# A nanobody against a SUF system NifU family protein

The surface this nanobody covers runs from a β-strand across to a helix on a SUF system NifU family Fe-S cluster assembly protein from a Gammaproteobacteria bacterium. Every structure here is a prediction, and every effect on binding is a computed judgement of the modelled interface, with nothing measured.

Target sequence: MSAADTSLTDLYRQTVLSHSRHPHNRRRPQAYDHEAEGHNALCGDKIHVYLRLQDDVLADVAYEASGCAISLASASMMSDAVTGRTVAATRQSIDDFMAGLSGPETGKLEGELAALGGVRDYPSRIRCATLPWQALRAALDAVQETVTTE

Starting nanobody: QVQLQESGGGLVQAGGSLRLSCAASGRTSSILQMGWFRQAPGKEREFVATVSLVKGYTVYADFVKGRFTLSRDNAKNMVYLQMNSLKPEDTAVYYCGATSLSYRGKSESLFQYWGQGTQVTVSS

Here is the predicted structure of the unmutated complex.
């Protein structure tokens, strides 16, 4: 392992820790159009994803979650990565993320998501990382329901 | 590891009824939704009905038009599909599916576990 690889590994570890300690967009929103829940029985992780769509764009992506650091960091990074994207681009991002964890190459994970590439070495952690993205896909496939708490 | 076993298929005259059953066994504690899909010869598998085990709501395909009713018995880890007013077009292999996701939708790609299927044949 070169010095450059060691520095990148430290950056990835700090990225995961930051997102797990201070998850972005972790909240129950006042309004949403789509939702889905997901469970991971092996780790006990749970997530509830909420989407608000505007003109085929994910205008808001929020979630409630409990579980391990990997699942929380993945949910946080997911919400950052897909907010503002179209539904079609979001579906491609989901496919790319899943392929990046199932293959031998870390280069398929974009941006901060590369910090999750190490879960490939720990098969039980792959499910922790993928749960938020599977719930996101389910929410995109769900029937639209306009809900508000005014 | 979840195993699904369908039963209740068979041959029935048009206008008749059948009740399909699906038993879930194994690691069922994480299963949040179960449902029925069907596949006719030469066609792709299509959605029939699904029920959320956590929220209780059901979703039906449009072609059902009130003819089928999905119900569950959580104590026995069973779901049932009561099929009434059957038509020759309902002839297919019916598959039970299960998933660790709960959502109000119809997508088969989100179901993780599948049974072997049970044949339903509706004669004219």
């Amino acid at each position: 392992m070169s010095a450059a690889d060691t520095s990148l590994t430290d950056l990835y570890r700090q990225t995961v820790l930051s997102h797990s300690r201070h998850p972005h967009n972790r909240r129950r929103p006042q309004a949403y159009d789509h939702e889905a829940e997901g469970h991971n029985a092996l780790c006990g992780d749970k997530i509830h994803v909420y989407l608000r769509l505007q003109d085929d764009v994910l205008a808001d992506v929020a979630y409630e979650a409990s579980g391990c650091a990997i699942s929380l960091a993945s949910a946080s990074m997911m919400s950052d990565a897909v907010t503002g994207r179209t539904v079609a681009a979001t579906r491609q991002s989901i496919d790319d993320f899943m392929a990046g964890l199932s293959g031998p190459e870390t280069g398929k994970l974009e941006g901060e998501l590369a910090a999750l590439g190490g879960v490939r070495d720990y098969p039980s952690r792959i499910r922790c990382a993928t749960l938020p993205w599977q719930a996101l896909r389910a929410a995109l496939d769900a029937v639209q329901e306009t809900v508000t708490t005014e | 590891q979840v195993q699904l076993q369908e039963s209740g298929g068979g041959l029935v005259q048009a206008g008749g009824s059948l009740r399909l059953s699906c038993a879930a066994s194994g690691r069922t504690s994480s299963i949040l939704q179960m449902g029925w899909f069907r596949q006719a010869p030469g066609k792709e598998r299509e959605f029939v009905a699904t029920v959320s085990l956590v929220k209780g709501y059901t979703v039906y395909a449009d072609f059902v038009k009130g003819r089928f009713t999905l119900s569950r018995d959580n104590a026995k880890n069973m779901v049932y599909l009561q099929m009434n007013s059957l038509k020759p077009e309902d002839t297919a292999v019916y598959y039970c599916g299960a998933t660790s996701l709960s959502y109000r939708g119809k997508s088969e790609s989100l179901f993780q576990y599948w049974g072997q299927g049970t044949q339903v044949t509706v004669s004219s």

Residues are numbered sequentially along each chain, without an antibody numbering scheme. In the starting model, binder Ser100 and Ser102 in CDR3 make backbone hydrogen bonds with the target strand at His39 and Glu37. Binder Leu101, Tyr103, Ser107 and Leu110 meet the stretch from target Gln134 to Ala142, and binder Arg104 reaches Val143 and Glu145 just beyond. From CDR1, Ser30 touches target Ala41 and Leu32 lies over Gly38 and His39, while Lys55 in CDR2 forms a salt bridge with target Glu37.

Each variant is compared with the parent sequence, meaning the best design up to that point.

## L32H/R104I

L32H/R104I is predicted to weaken binding sharply. In the parent, binder Leu32 covers target Gly38 and His39, while binder Arg104 shares a backbone hydrogen bond with Val143 and a salt bridge with Glu145. The variant cannot be placed reliably on the target. Histidine puts a polar ring against the strand and isoleucine cannot form the salt bridge, so either could be responsible.

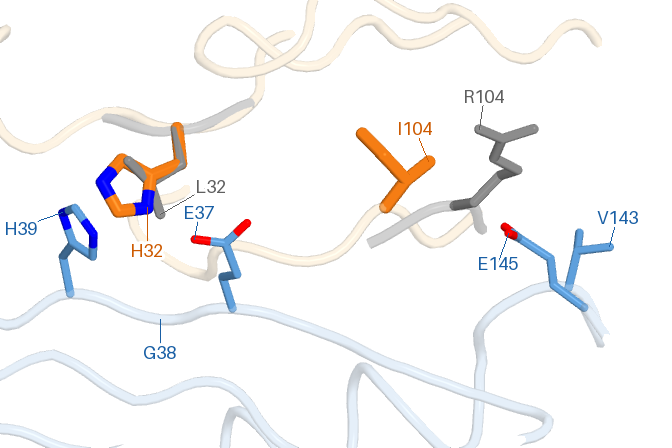
L32H/R104I laid onto the parent's pose near target Glu37, Gly38, His39, Val143 and Glu145, with old side chains gray, new ones orange and target residues blue. Here and below, any dashes link polar atoms that lie close in one sampled model; the text counts only contacts that most of the models share.

## L101S/S109D

By the score, L101S/S109D is far inferior. Binder Leu101 rests against Gln134 on the target helix, whereas Ser109 has no lasting contact. With both replaced, the model finds no dependable binding position. Serine plausibly leaves too little nonpolar surface against the helix, although the added charge at 109 may also contribute.

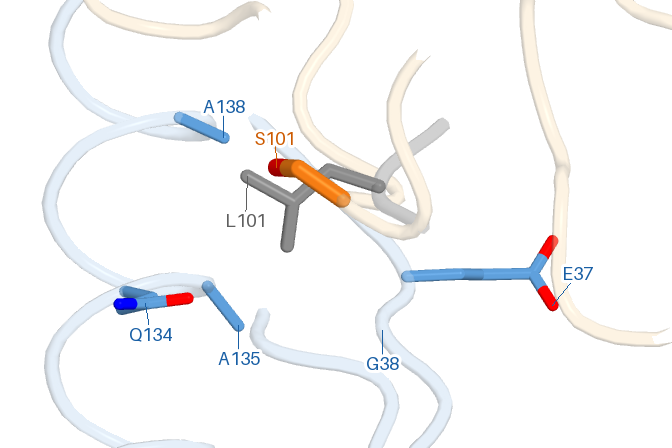
L101S overlaid on the parent's pose, with target Glu37, Gly38, Gln134, Ala135 and Ala138.

## V54I/E108L

V54I/E108L is predicted to strengthen binding. In CDR2, binder Val54 only grazes target Glu37, and isoleucine, one carbon larger, settles against it. Even an acidic residue offers methylene groups for this kind of contact. Binder position 108 stays clear of the target as either glutamate or leucine. The fuller contact at 54 is the visible explanation, but the substitutions are not tested separately. Both carry forward into the parent sequence.

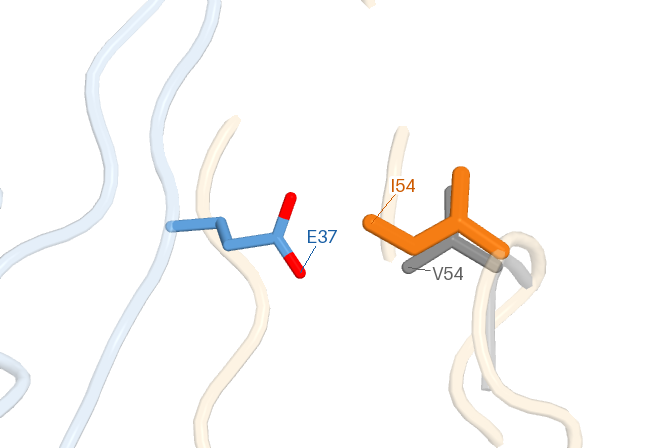
V54I beside target Glu37.

## L32N/Q33Y/S100T

Predicted binding falls steeply with L32N/Q33Y/S100T. Binder Leu32 now spans target Glu37, Gly38 and His39, Ser100 bonds to the backbone of His39, and Gln33 makes no consistent contact. The variant's placement is uncertain. Asparagine removes nonpolar cover from the strand, threonine adds a branch beside the backbone pairing, and tyrosine adds bulk next to both, so the cause cannot be narrowed to one.

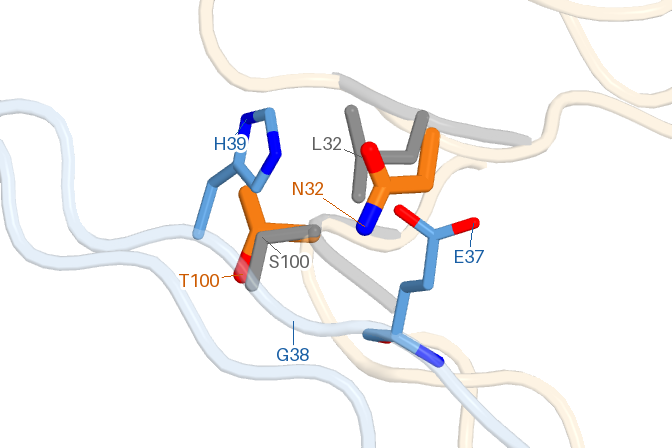
L32N and S100T superimposed on the parent's pose by target Glu37, Gly38 and His39.

## S107K

S107K alone is much inferior by the score. Binder Ser107 sits against target Asp141, which might seem a natural partner for lysine. The lysine keeps that contact but forms no salt bridge, and its positive charge comes close to target Arg91. Repulsion from this neighbor is the likely cost, a reminder to check what surrounds an acidic residue before pairing it with a base.

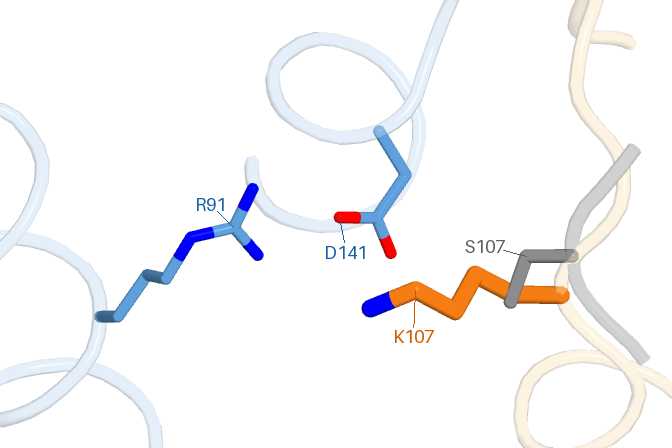
S107K with target Arg91 and Asp141.

## Y57F/R104H/G105I

The Y57F/R104H/G105I variant is predicted to bind far more weakly. Binder Tyr57 has no regular contact, Arg104 touches target Val143 and bonds to its backbone, and Gly105 brushes Asp141 and Ala142. No trustworthy complex emerges for the variant. A branched isoleucine may crowd the target or deny CDR3 a bend that glycine allows, but three simultaneous changes leave this an inference.

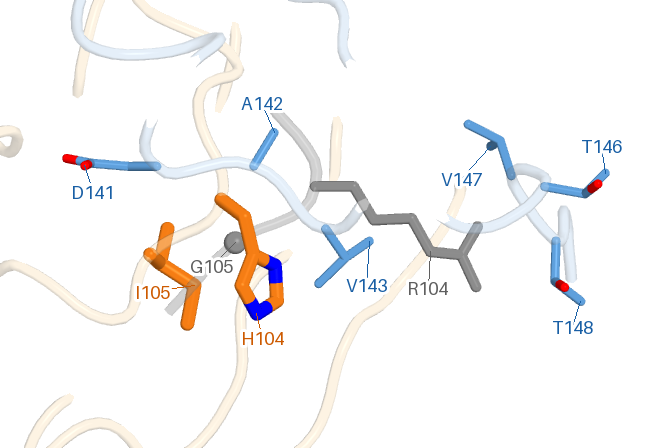
R104H and G105I laid onto the parent's pose, with target residues including Asp141, Ala142 and Val143.

## L32Q/T58V

L32Q/T58V brings a large predicted loss of binding. Binder Thr58 does not engage the target, so the substitution at the interface is that of Leu32, which covers target Glu37 through His39. The model cannot settle on a position for this variant. Glutamine's amide probably suits the spot less well than leucine's branched hydrocarbon, though an indirect effect of Val58 remains possible.

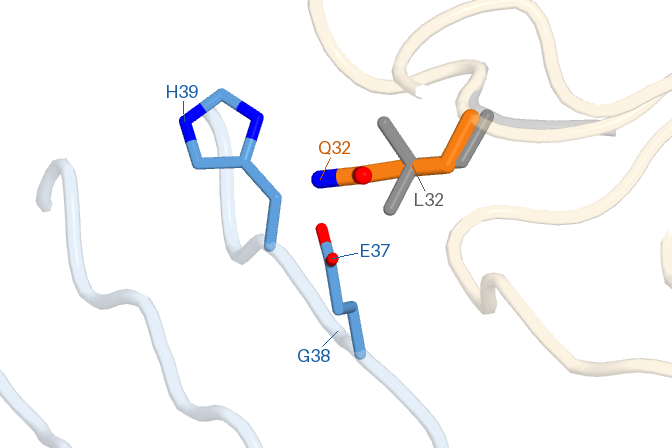
L32Q by target Glu37, Gly38 and His39.

## L32M

The score puts L32M far below the parent. Binder Met32 touches the same target residues as leucine, Glu37, Gly38 and His39, so the contacts do not explain the drop. Because this substitution stands alone, it does show that being nonpolar is not enough here. Leucine's compact, forked shape may fit the flat patch at Gly38 better than a flexible, unbranched chain.

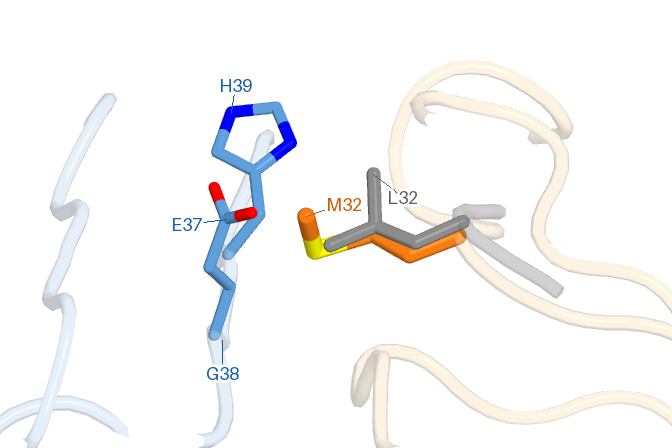
L32M against target Glu37, Gly38 and His39.

## S100N/Y103V

S100N/Y103V is predicted to weaken binding. Binder Asn100 retains the backbone pairing with target His39 and adds another hydrogen bond to that residue's backbone. Binder Val103 touches Ala36, Ala138 and Ala142, as tyrosine does. However, the nanobody shifts: its Ser107 loses target Asp141, and its Leu110 loses Arg137 and Asp141. One reading is that the small valine lets CDR3 reseat at the expense of these helix contacts, though asparagine could also drive the movement.

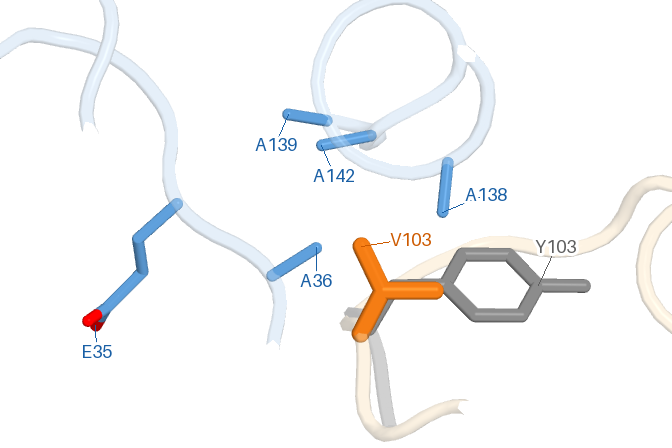
Y103V among target Glu35, Ala36, Ala138, Ala139 and Ala142.

## L110D

With L110D, predicted binding weakens greatly. Binder Leu110 lies along the helix over target Arg137, Ala138 and Asp141, and the aspartate variant has no reliable docked position. Aspartate could in principle pair with Arg137, but it would also bring a charge against Ala138 and close to acidic Asp141. The patch appears to need nonpolar cover despite its charged rim.

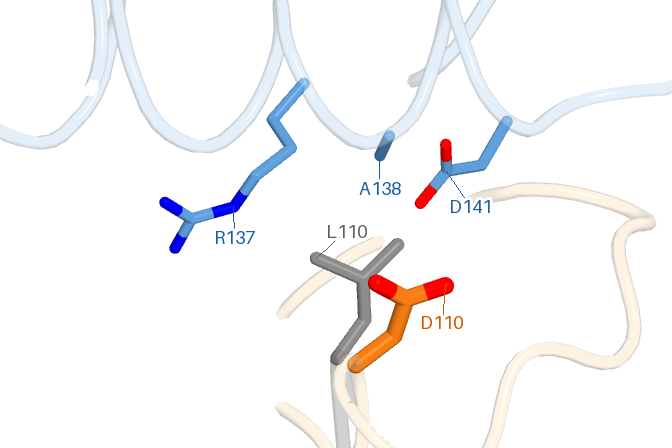
L110D overlaid on the parent's pose, with target Arg137, Ala138 and Asp141.

## Y57K/S102V

Y57K/S102V proves markedly inferior by the score. Binder Ser102 pairs with the backbone of target Glu37, while Tyr57 makes no persistent contact. The variant's binding position is unresolved. Valine has the same backbone groups as serine, so any harm at 102 presumably comes from its side chain crowding the pairing. The new charge at 57 is an alternative cause.

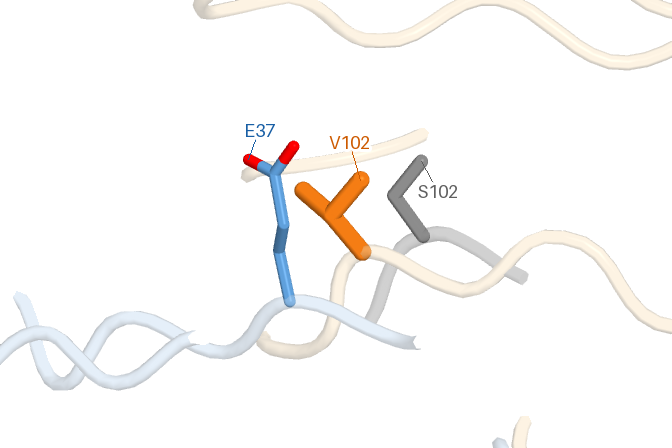
S102V next to target Glu37.

## L32H/Y103M/R104S

A severe weakening of binding is predicted for L32H/Y103M/R104S. The replaced binder residues hold three areas of the target: Leu32 on the strand, Tyr103 over Ala36, Ala138 and Ala142, and Arg104 at Val143. The model gives no credible arrangement for the variant. Losing leucine may be sufficient, given L32M, so this says little about methionine at 103 or serine at 104.

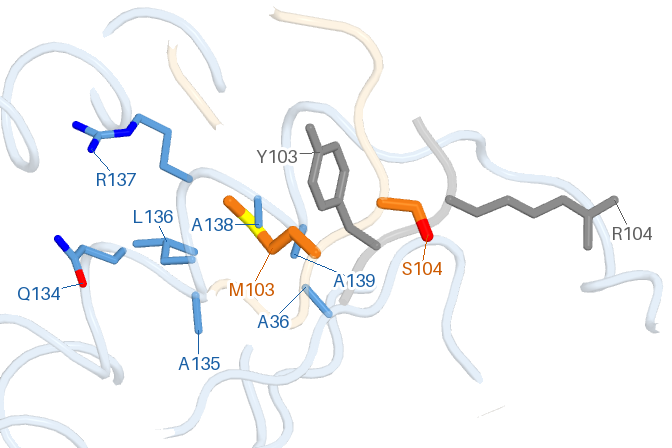
Y103M and R104S superimposed on the parent's pose, with target Ala36 and the stretch from Gln134 to Ala139.

## Y57F

On its own, Y57F is superior by the score. Neither tyrosine nor phenylalanine at binder position 57 contacts the target steadily, yet CDR3 rearranges its hold. Binder Lys106 and Ser107 gain backbone hydrogen bonds to target Asp141, replacing the simple contact made by Ser107. Binder Tyr103 trades Ala142 for Asp141, and Arg104 loses its backbone bond with Val143.

The contacts do not reveal how removing a hydroxyl in CDR2 causes this. The result does suggest that the earlier loss with Y57F/R104H/G105I comes from its CDR3 substitutions. Phe57 joins the parent sequence.

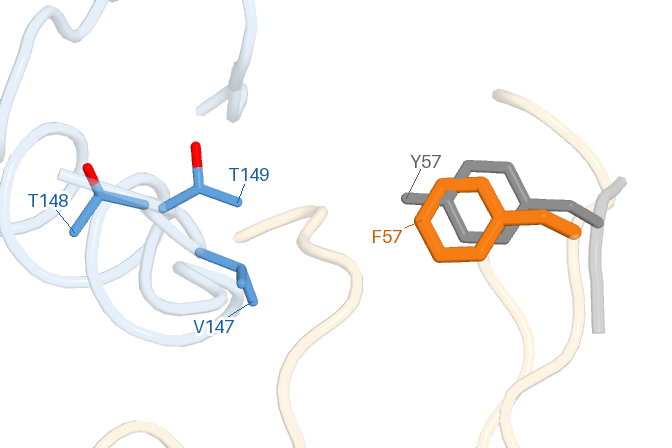
Y57F with target Val147, Thr148 and Thr149.

## S29D/L101F/Y103F

S29D/L101F/Y103F strengthens predicted binding. Binder Leu101 touches only target Gln134, whereas Phe101 reaches Gly38, Leu131, Gln134 and Ala135, bridging strand and helix. Glycine and alanine leave room that a broad ring can fill. Binder Phe103 keeps tyrosine's contacts with Ala138 and Asp141, and position 29 remains out of contact.

Elsewhere, binder Lys55 loses its salt bridge with target Glu37, and Leu110 loses Asp141. The wider reach of Phe101 is the likeliest source of the gain, though no variant isolates it. All three substitutions carry forward.

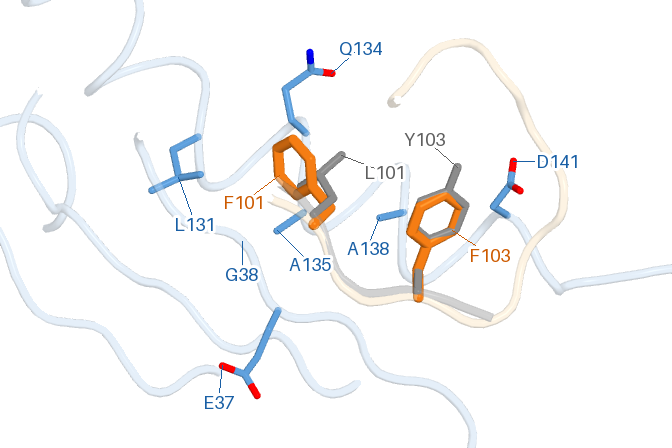
L101F and Y103F with target residues including Gly38, Leu131, Gln134, Ala135, Ala138 and Asp141.

## F103D

F103D is predicted to weaken binding drastically. Binder Phe103 leans on target Ala138 and Asp141, and with aspartate there the complex is no longer modelled with confidence. The substitution removes a large nonpolar surface and would put a negative charge near Asp141, both plausible penalties. Phe103 stays.

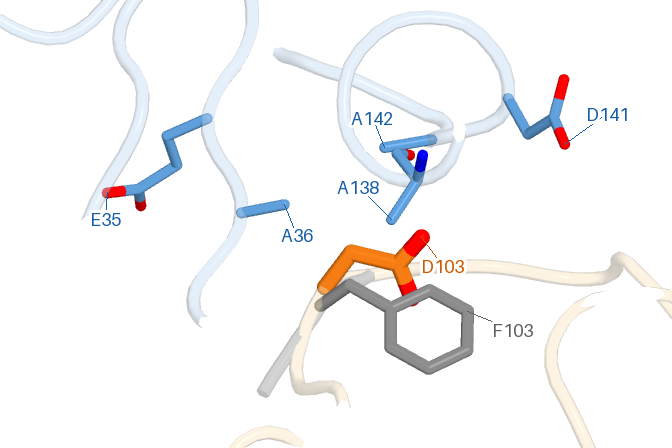
F103D with target Glu35, Ala36, Ala138, Asp141 and Ala142.

## The resulting design

The best design overall carries S29D/V54I/Y57F/L101F/Y103F/E108L. It is far superior to the starting nanobody by the score, and its interface is predicted with confidence.

Final sequence: QVQLQESGGGLVQAGGSLRLSCAASGRTDSILQMGWFRQAPGKEREFVATVSLIKGFTVYADFVKGRFTLSRDNAKNMVYLQMNSLKPEDTAVYYCGATSFSFRGKSLSLFQYWGQGTQVTVSS

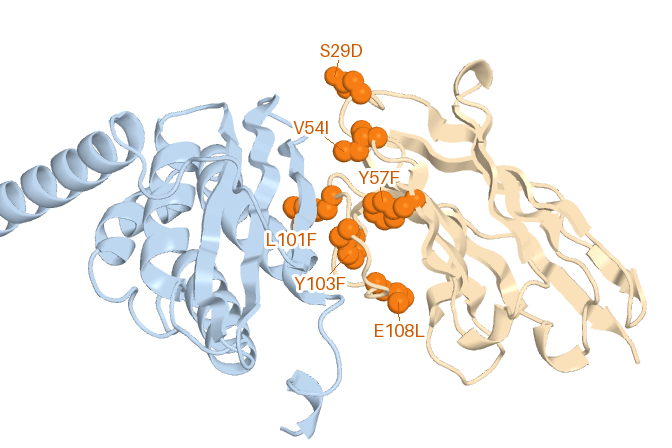
The whole final complex, with the target pale blue, the binder pale orange and side chains that differ from the start as orange spheres.

## What this target wants from a binder

The predictions favor a CDR3 that pairs with the target strand through its backbone while laying nonpolar side chains on the helix. Binder Ser100 and Ser102 supply the pairing with target His39 and Glu37, and no variant replacing either improves on its parent. Leucine at 32 covers the strand, with isoleucine at 54 beside target Glu37.

Toward the helix, the favored binder side chains are phenylalanine at 101, between target Gly38 and Ala135, an aromatic ring at 103, and leucine at 110, the last two meeting Ala138. Target Asp141 is held by backbone hydrogen bonds at binder positions 106 and 107. Phenylalanine is also preferred to tyrosine at 57, apparently through an indirect effect.

The clearest things to avoid are aspartate at binder positions 103 and 110, lysine at 107 near target Arg91, and even a conservative methionine at 32. Changes to binder Arg104 and Gly105 also call for caution, though they are seen only in combinations. Salt bridges appear dispensable, since the best design keeps neither of the starting ones.